Shaping a minibinder against an oxidoreductase

A histidine stands out at this site on the target, an oxidoreductase: from its place on a helix, it hydrogen bonds to the backbone of the starting binder's tail at two points. That binder has 74 residues, arranged as four helices and the tail. Every structure and binding effect here is computed, and none is measured.

Target sequence: MEPTIYEAAGGYDGLLRLAHAWHERCLADPVASHPFGHPGQHPDHLERLATYWAEALGGPAAYTGAMADHSHVLRLHAGNGEHHDLDERAVGCFTAALQDAGFGDDGPLHDTLLAYFRWGTDLMAAHPDTPDDVPDDVPLPHWSWDGPA

Starting binder: SREELIRRLREAFREVAEYLREEGASDEQVARFREASEAWLADYDDPRALERLVAALRDAGGDLAFSFSMFLPH

Computed backbone of the complex, before any changes:
């Protein structure tokens, strides 16, 4: 059996390293740092992000099993209007973070992680008007080597 | 430590409440935000508490709801 993206990334520890690298890049960016300067972030938000990525990329179902469902995630991101510049900056920070975290600047693992992040960013922006638009019981989206699963 | 992080978050929420009032939020809106922030700090693993906090912030006119626009699942 070929490895999952989760396994190829070094499992939870690799994804947590990536989440920390992304966070550090965002904090250094004049636009992408703004979301981190406000309260309401879970104290363990990077661990929760890595847990979410792990589940989405073929790892254990630890986010939906113990933390929250995906409808919750969508509702937190809903109602924020359009924010294309923020999204572009966040993707740029993620691209740099892939390098910082040891995933390089090309290759199948690098490419699929970047594509996943772009796709996930679009999903988080899908309900710009109101959290009331978000249906209940939306499953956590999964991403494979072949794209959305 | 977790206790230290919660104290820092509580102080940040107090500052946000003052900002919201200065920017024109009603006393009722500020009170709902403060109540929602304390409820979340009491059980910050509860996704419903966080959803209520974000809703209270948006209702009070806070641009801090923008902080949830990035790929951060919380």
């Amino acid at each position: 059996m070929e490895p999952t993206i989760y396994e190829a990334a070094g499992g939870y520890d690799g994804l947590l390293r990536l989440a920390h690298a992304w966070h550090e890049r965002c904090l250094a960016d004049p636009v992408a740092s703004h979301p981190f300067g406000h309260p309401g972030q879970h104290p363990d938000h990077l661990e929760r992000l890595a847990t979410y990525w792990a589940e989405a990329l073929g790892g254990p179902a630890a986010y939906t099993g113990a933390m929250a469902d995906h409808s919750h995630v969508l509702r937190l991101h809903a109602g924020n209007g359009e924010h294309h510049d923020l999204d572009e900056r966040a993707v740029g920070c993620f691209t740099a973070a892939l390098q910082d975290a040891g995933f390089g600047d090309d290759g199948p693992l690098h490419d699929t992680l970047l594509a996943y992040f772009r796709w996930g960013t679009d999903l988080m922006a899908a309900h710009p008007d109101t959290p009331d638009d978000v249906p209940d019981d939306v499953p956590l989206p999964h991403w494979s080597w072949d794209g959305p699963a | 430590s977790r206790e230290e992080l919660i104290r820092r978050l509580r102080e940040a929420f107090r500052e946000v409440a003052e900002y919201l009032r200065e920017e024109g939020a009603s006393d009722e809106q500020v009170a709902r935000f403060r109540e929602a922030s304390e409820a979340w700090l009491a059980d910050y693993d509860d996704p419903r508490a966080l959803e209520r906090l974000v809703a209270a912030l948006r209702d009070a006119g806070g641009d801090l709801a923008f902080s949830f626009s990035m790929f951060l699942p919380h």

The histidine is target H77. Each candidate swaps binder residues in the working design, the best so far, and is compared with it.

Problem. On helix 3, binder L50 touches target H72 and L76, while binder E51 hydrogen bonds to H72 and meets target R75. Is L50->I with E51->R worth synthesizing for tighter binding?

Solution. No, it is predicted to bind worse. No reliable pose emerges, so repulsion between the new arginine and target R75 is only a guess.

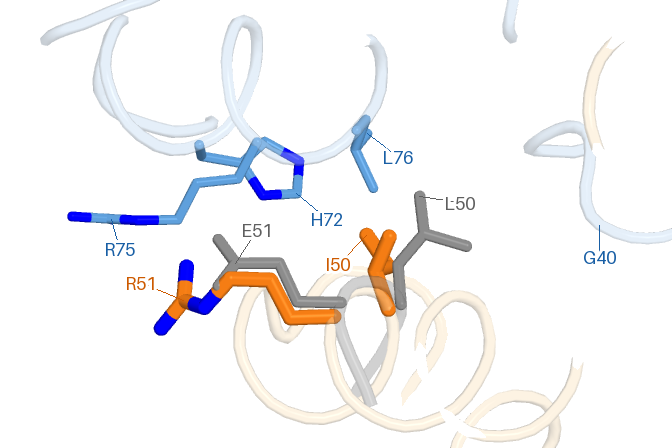
L50->I and E51->R laid onto the earlier pose near target H72, R75 and L76, with old side chains gray, new ones orange and target residues blue. Dashes in these pictures mark polar contacts in a single prediction; the description keeps to bonds found in a majority of the models.

Problem. Binder F66, on helix 4, rests against target L86. What happens to binding with F66->K?

Solution. Predicted binding improves, and this becomes the working design. The pose shifts, the lysine lies against target N80 and H83, and binder Y19 gains a hydrogen bond to target H34. A flexible, charged side chain may suit those polar neighbors.

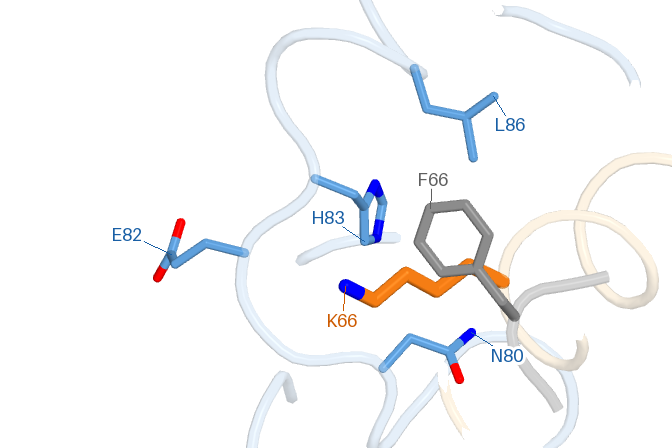
F66->K with target N80, E82, H83 and L86.

Problem. Binder D45, in the loop before helix 3, now only grazes target R48. True or false: D45->Q strengthens binding.

Solution. False; modelled binding weakens. Glutamine brushes target D44 and R48, and binder H74 gains a backbone hydrogen bond to R48. Losing a negative charge near that arginine may outweigh the gain.

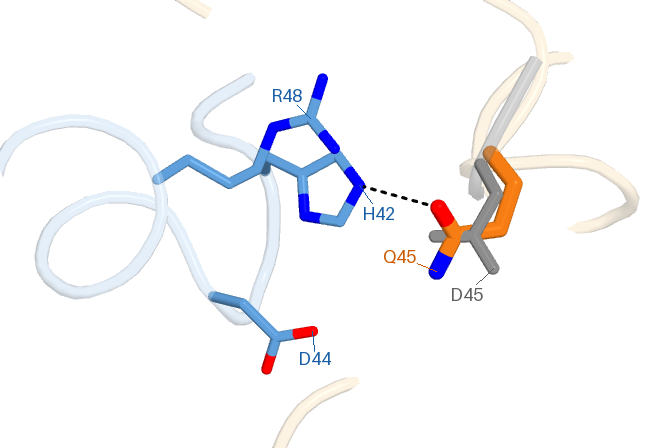
D45->Q with target H42, D44 and R48.

Problem. Binder loop residue Y44 touches target H42. Binder R58, on helix 3, lies against target G79 and hydrogen bonds to target N80 and the A78 backbone. Would you expect Y44->F with R58->P to hold the target more firmly?

Solution. No, far less firmly by prediction, and with no dependable pose. Proline cannot make arginine's bonds and may disrupt the helix, though neither swap is tested alone.

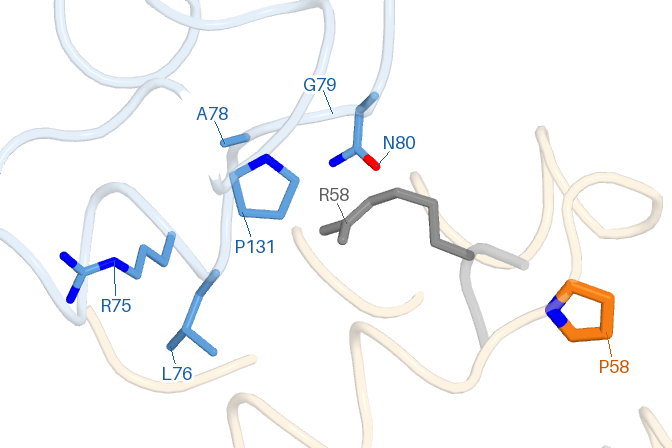
R58->P laid onto the earlier pose near target A78, G79 and N80.

Problem. Binder Y19, on helix 1, hydrogen bonds to target H34 and leans on target F36. Up, down or flat: where does Y19->L send binding?

Solution. Down, in the prediction. Leucine finds no lasting contact, and binder V16 and L64 lose target F36. The tyrosine's reach and hydroxyl probably support this edge in the current pose.

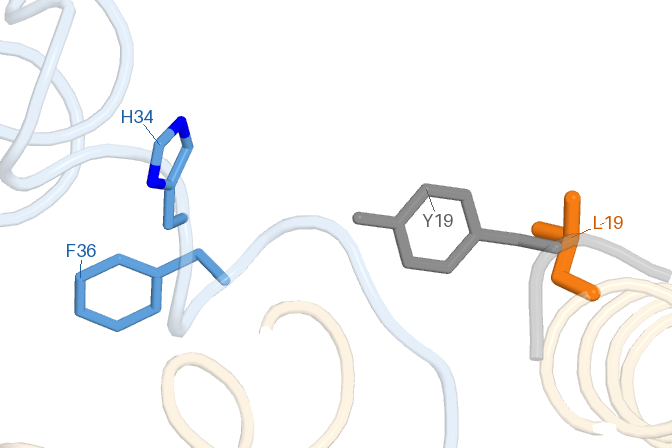
Y19->L with target H34 and F36.

Problem. Along helix 1, binder L5, L9 and A12 touch target P43, G40 and P39, respectively. Is a candidate with L5->Y, L9->Q and A12->G worth making?

Solution. Yes, tighter binding is predicted, and all three swaps carry forward. Binder Y5 and Q9 hydrogen bond to the backbone of target Q41 and G40, respectively, while the glycine skims target P39 and binder Y19 lets go of target H34. Plausibly, this target loop rewards side chains that can bond to its backbone, as leucine cannot.

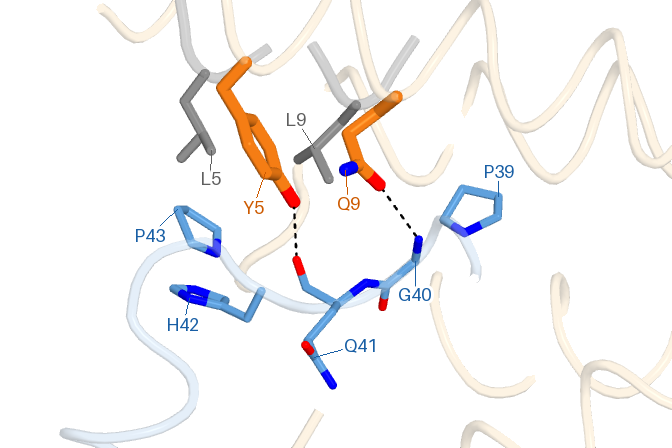
L5->Y and L9->Q along target P39 to P43.

Problem. Binder G12, on helix 1, hardly reaches target P39. What does G12->Y do to binding?

Solution. Binding is expected to deteriorate. Tyrosine covers P39 and bonds to the backbone of target G37, but the pose moves and binder Q9 loses its bond to target G40. The large ring may displace better contacts.

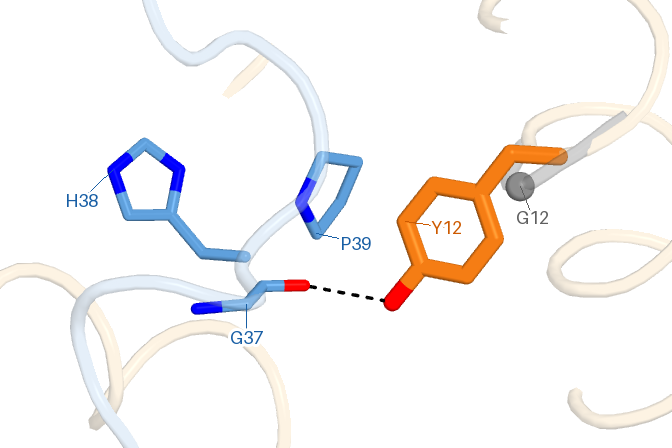
G12->Y with target G37, H38 and P39.

Problem. Binder E51 on helix 3 bonds to target H72, binder S67 on helix 4 touches target P35 and H38, and binder S69 in the tail bonds to target L76, H77 and N80. True or false: E51->H, S67->F and S69->N together strengthen binding.

Solution. False; computed binding is essentially unchanged, so the working design stays. Histidine keeps the bond to target H72, phenylalanine touches target H38, and asparagine bonds to target N80 and H83. This looks like an even trade.

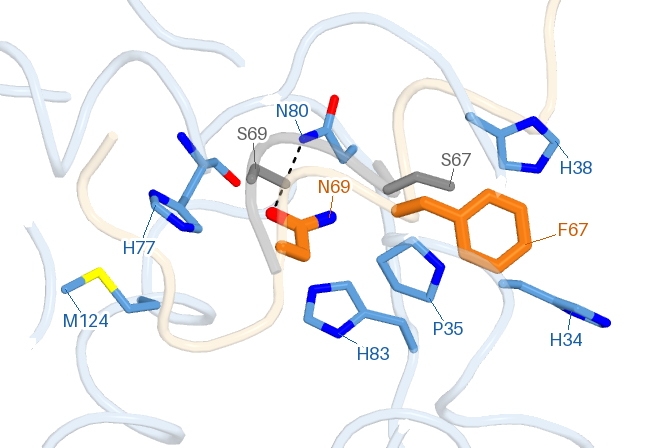
S67->F and S69->N with target P35, H38, H77, N80 and H83.

Problem. Binder Y5, on helix 1, engages target Q41 and P43. On helix 4, binder A65 grazes target N80, and binder S67 touches target P35 and H38. Do you think Y5->H, A65->N and S67->N leave the target more firmly bound?

Solution. No, less firmly, as modelled. Histidine preserves the tyrosine's contacts and binder N65 bonds to the target N80 backbone, but binder N67 makes only glancing contact. The pose shifts and other helix 4 residues lose contacts, which may explain the decline.

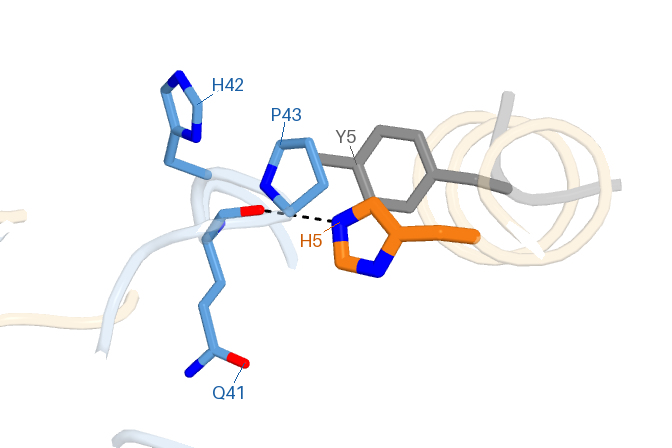
Y5->H with target Q41, H42 and P43.

Problem. Binder F13 on helix 1 and F68 on helix 4 both cover target P39 and G40, while binder R58 bonds to the target A78 backbone. Up, down or flat for F13->N, R58->M and F68->S?

Solution. The prediction is down. Asparagine and serine scarcely reach the target, methionine touches target G79 without a hydrogen bond, and the pose changes. Both the lost rings and the lost bond could contribute.

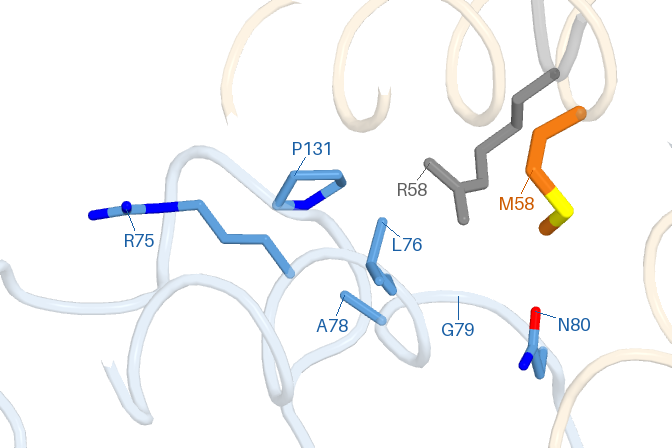
R58->M with target A78, G79 and N80.

Problem. Binder F68, on helix 4, sits against target P39 and G40. Does F68->Y merit synthesis for tighter binding?

Solution. Probably not; predicted binding looks unchanged, and phenylalanine stays. Tyrosine meets target H38 and bonds to the target P39 backbone, while binder S69 loses its bond to target H77. Gains and losses may cancel.

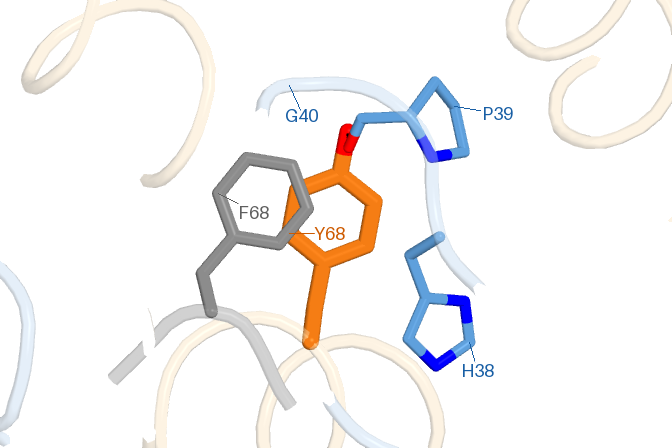
F68->Y near target H38, P39 and G40, with the old binder laid onto the new pose.

Problem. In the tail, binder F71 nestles against target W22, P35 and F36. How does binding respond to F71->W?

Solution. It is expected to stay level, and the swap is set aside. Tryptophan retains target P35 and F36 but not W22, suggesting that either aromatic side chain serves in this pose.

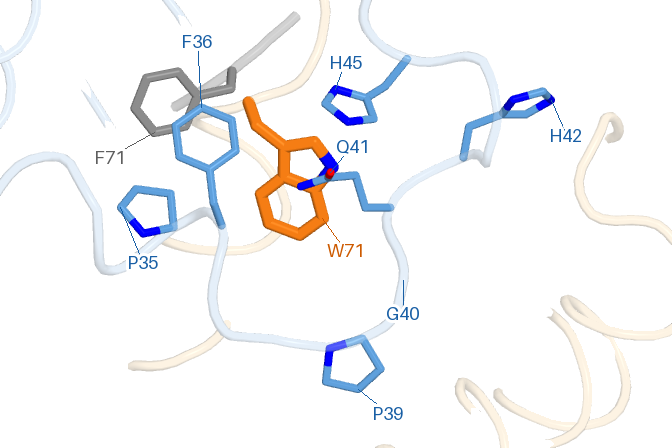
F71->W with target P35, F36 and P39.

Problem. Binder W40 on helix 2 touches target G40, binder A65 on helix 4 grazes target N80, and binder P73 in the tail meets target R48 and L49. True or false: W40->S, A65->Y and P73->V strengthen binding.

Solution. False; predicted binding gets weaker. Tyrosine rests on target N80 and valine reaches target L49, Y52, Y63 and V73, but serine holds no contact, and binder F68 leaves target P39 and G40. Uncovering that loop may cost more than the tail gains.

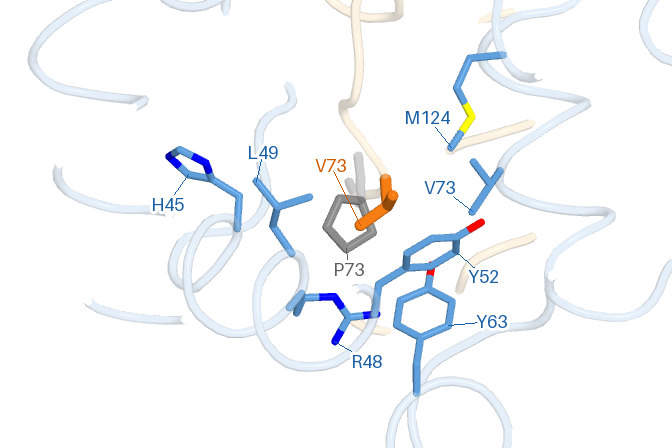
P73->V with target R48, L49, Y52, Y63 and V73.

Problem. Binder V54, on helix 3, touches target L76. I wonder, does V54->L give a firmer hold?

Solution. No, the modelled hold is about as firm, and valine stays. Leucine touches the same L76, so its extra carbon seems to add little.

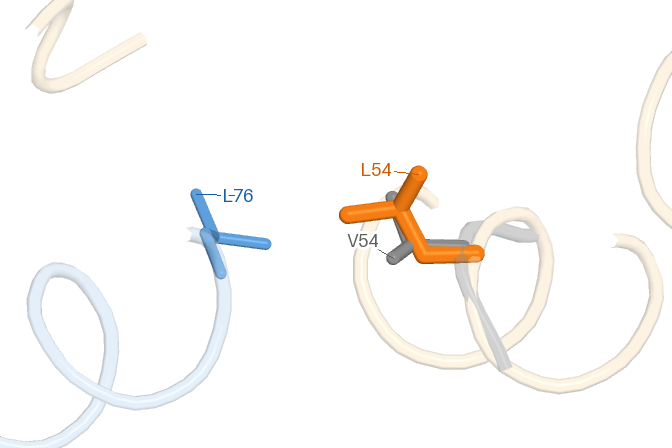
V54->L with target L76.

Problem. Binder W40 covers target G40, binder R58 bonds to the target A78 backbone, and binder F71 meets target W22, P35 and F36. Up, down or flat for W40->L, R58->Y and F71->S, spanning helix 2, helix 3 and the tail?

Solution. Sharply down, by computation. Leucine still touches target G40, but tyrosine only brushes target A78 to N80, and serine keeps just target F36. Losing a hydrogen bond and aromatic packing together is a likely cause.

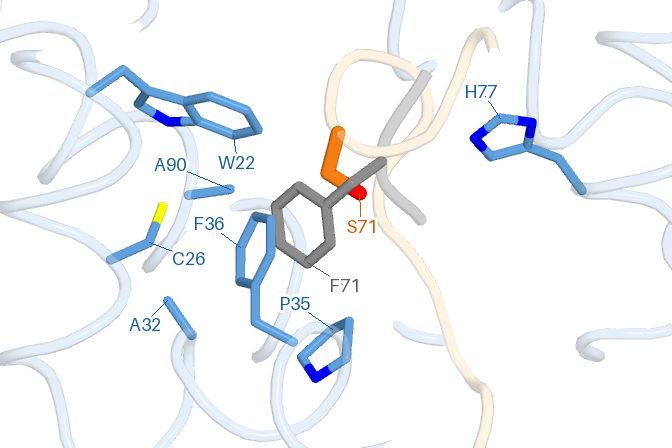
F71->S with target W22, P35 and F36.

Problem. In the tail, binder M70 touches target P35 and L86, while binder L72 skims target V73 and H77. Is M70->L with L72->S worth synthesizing?

Solution. Yes, it is predicted to bind better and becomes the working design. Leucine fits among target W22, P35, F36 and L86, and the backbones of binder F68, L70 and S72 all bond to target H77. The pair may let the tail settle around that histidine, though neither swap can claim the credit alone.

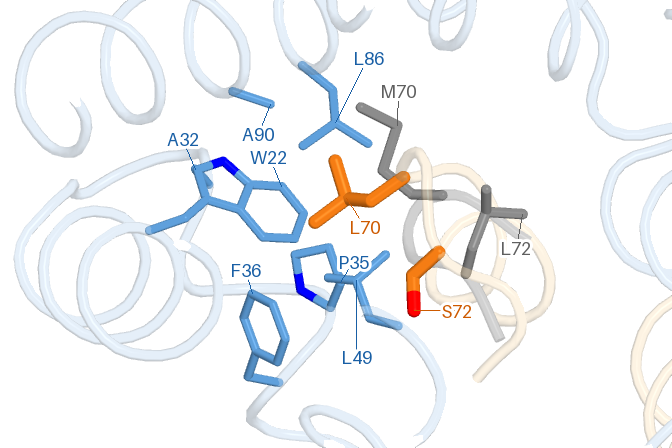
M70->L and L72->S with target W22, P35, F36 and L86.

Problem. On helix 3, binder E51 bonds to target H72, and binder R58 to target A78 and N80. What happens with E51->L and R58->P?

Solution. Predicted binding deteriorates greatly. The pose shifts, leucine touches target R75 and L76, and proline makes no stable contact. The missing hydrogen bonds, perhaps with a distorted helix, probably account for it.

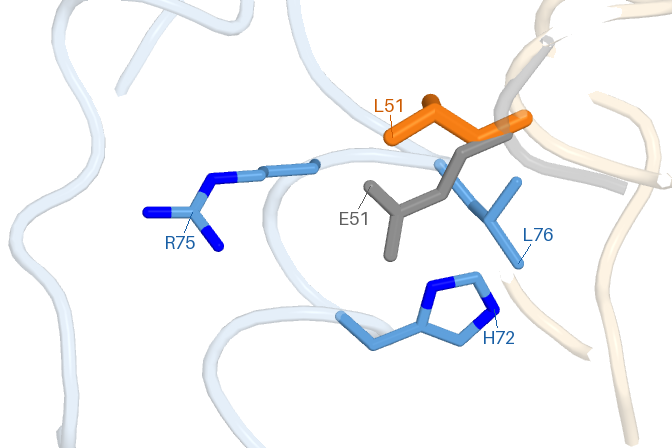
E51->L with target H72, R75 and L76.

Problem. Binder F13 on helix 1 covers target P39 and G40, binder loop residue Y44 meets target H42 and P43, and binder L70 in the tail sits among target W22, P35, F36 and L86. True or false: F13->L, Y44->F and L70->F strengthen binding.

Solution. False; computed binding is far weaker. Binder L13 loses target G40, binder F44 keeps the same neighbors, and binder F70 adds target A32 and A90. Elsewhere, polar bonds are both gained and lost. The contacts do not explain so large a drop.

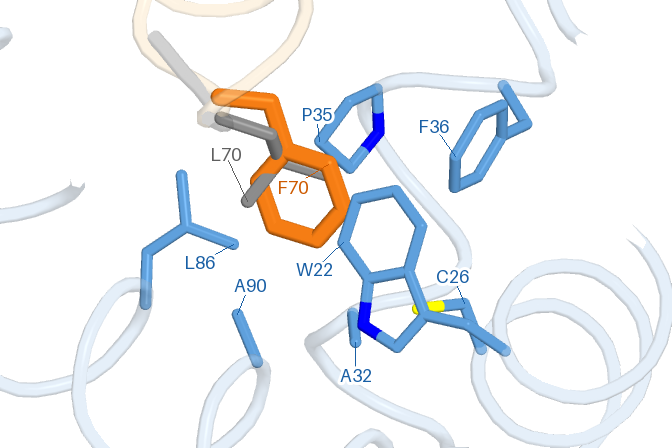
L70->F with target W22, A32, P35, F36, L86 and A90.

Problem. Binder loop residue D45 now bonds to target H42, and binder S67 on helix 4 touches target P35 and H38. Would you say D45->S with S67->I holds the target more firmly?

Solution. No, much less firmly in the model. Serine makes no lasting contact, isoleucine moves to target H34 and G37 in a shifted pose, and binder F68 loses its bond to target H77. The lost charge and the added bulk may both matter.

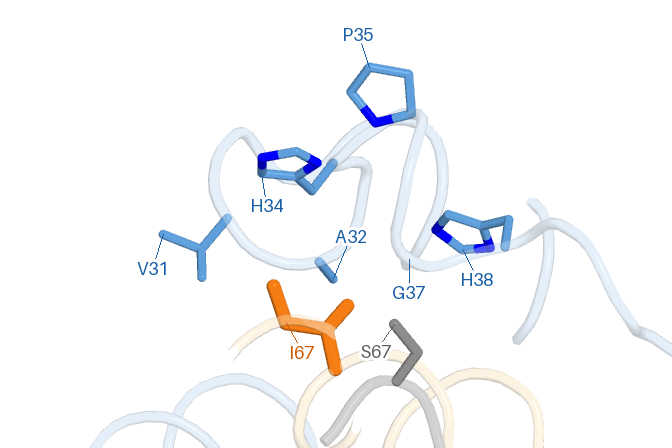
S67->I with target H34, P35, G37 and H38.

The best design overall carries L5->Y, L9->Q, A12->G, F66->K, M70->L and L72->S. It is predicted to bind far better than the start, with a confidently modelled interface.

Final binder: SREEYIRRQREGFREVAEYLREEGASDEQVARFREASEAWLADYDDPRALERLVAALRDAGGDLAKSFSLFSPH

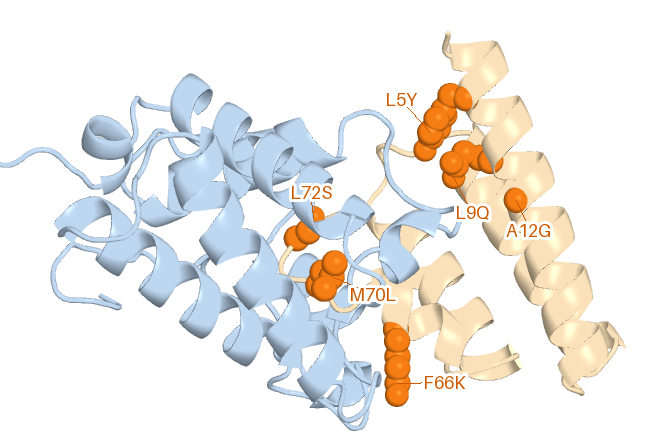
The final complex, with the target pale blue, the binder pale orange and side chains that differ from the start as orange spheres.

So what does this target want? The predictions favor a tail whose backbone bonds to target H77, with leucine at binder position 70 and serine at 72. They favor an aromatic residue between them, where binder F71 finally lies among target Y52, W53, Y116, F117 and M124. Along target P39 to P43, they favor hydrogen bonding side chains at binder positions 5 and 9, backed by rings at 13, 40, 44 and 68.

At the polar contacts, the predictions favor lysine at binder position 66, aspartate at 45, a hydrogen bond partner for target H72 at 51, and arginine at 58. Every candidate lacking that arginine fares worse, although each carries other swaps too. The predictions discourage a large ring at binder position 12 and, on the evidence of combined swaps, proline in helix 3 or small polar residues in place of the interface aromatics.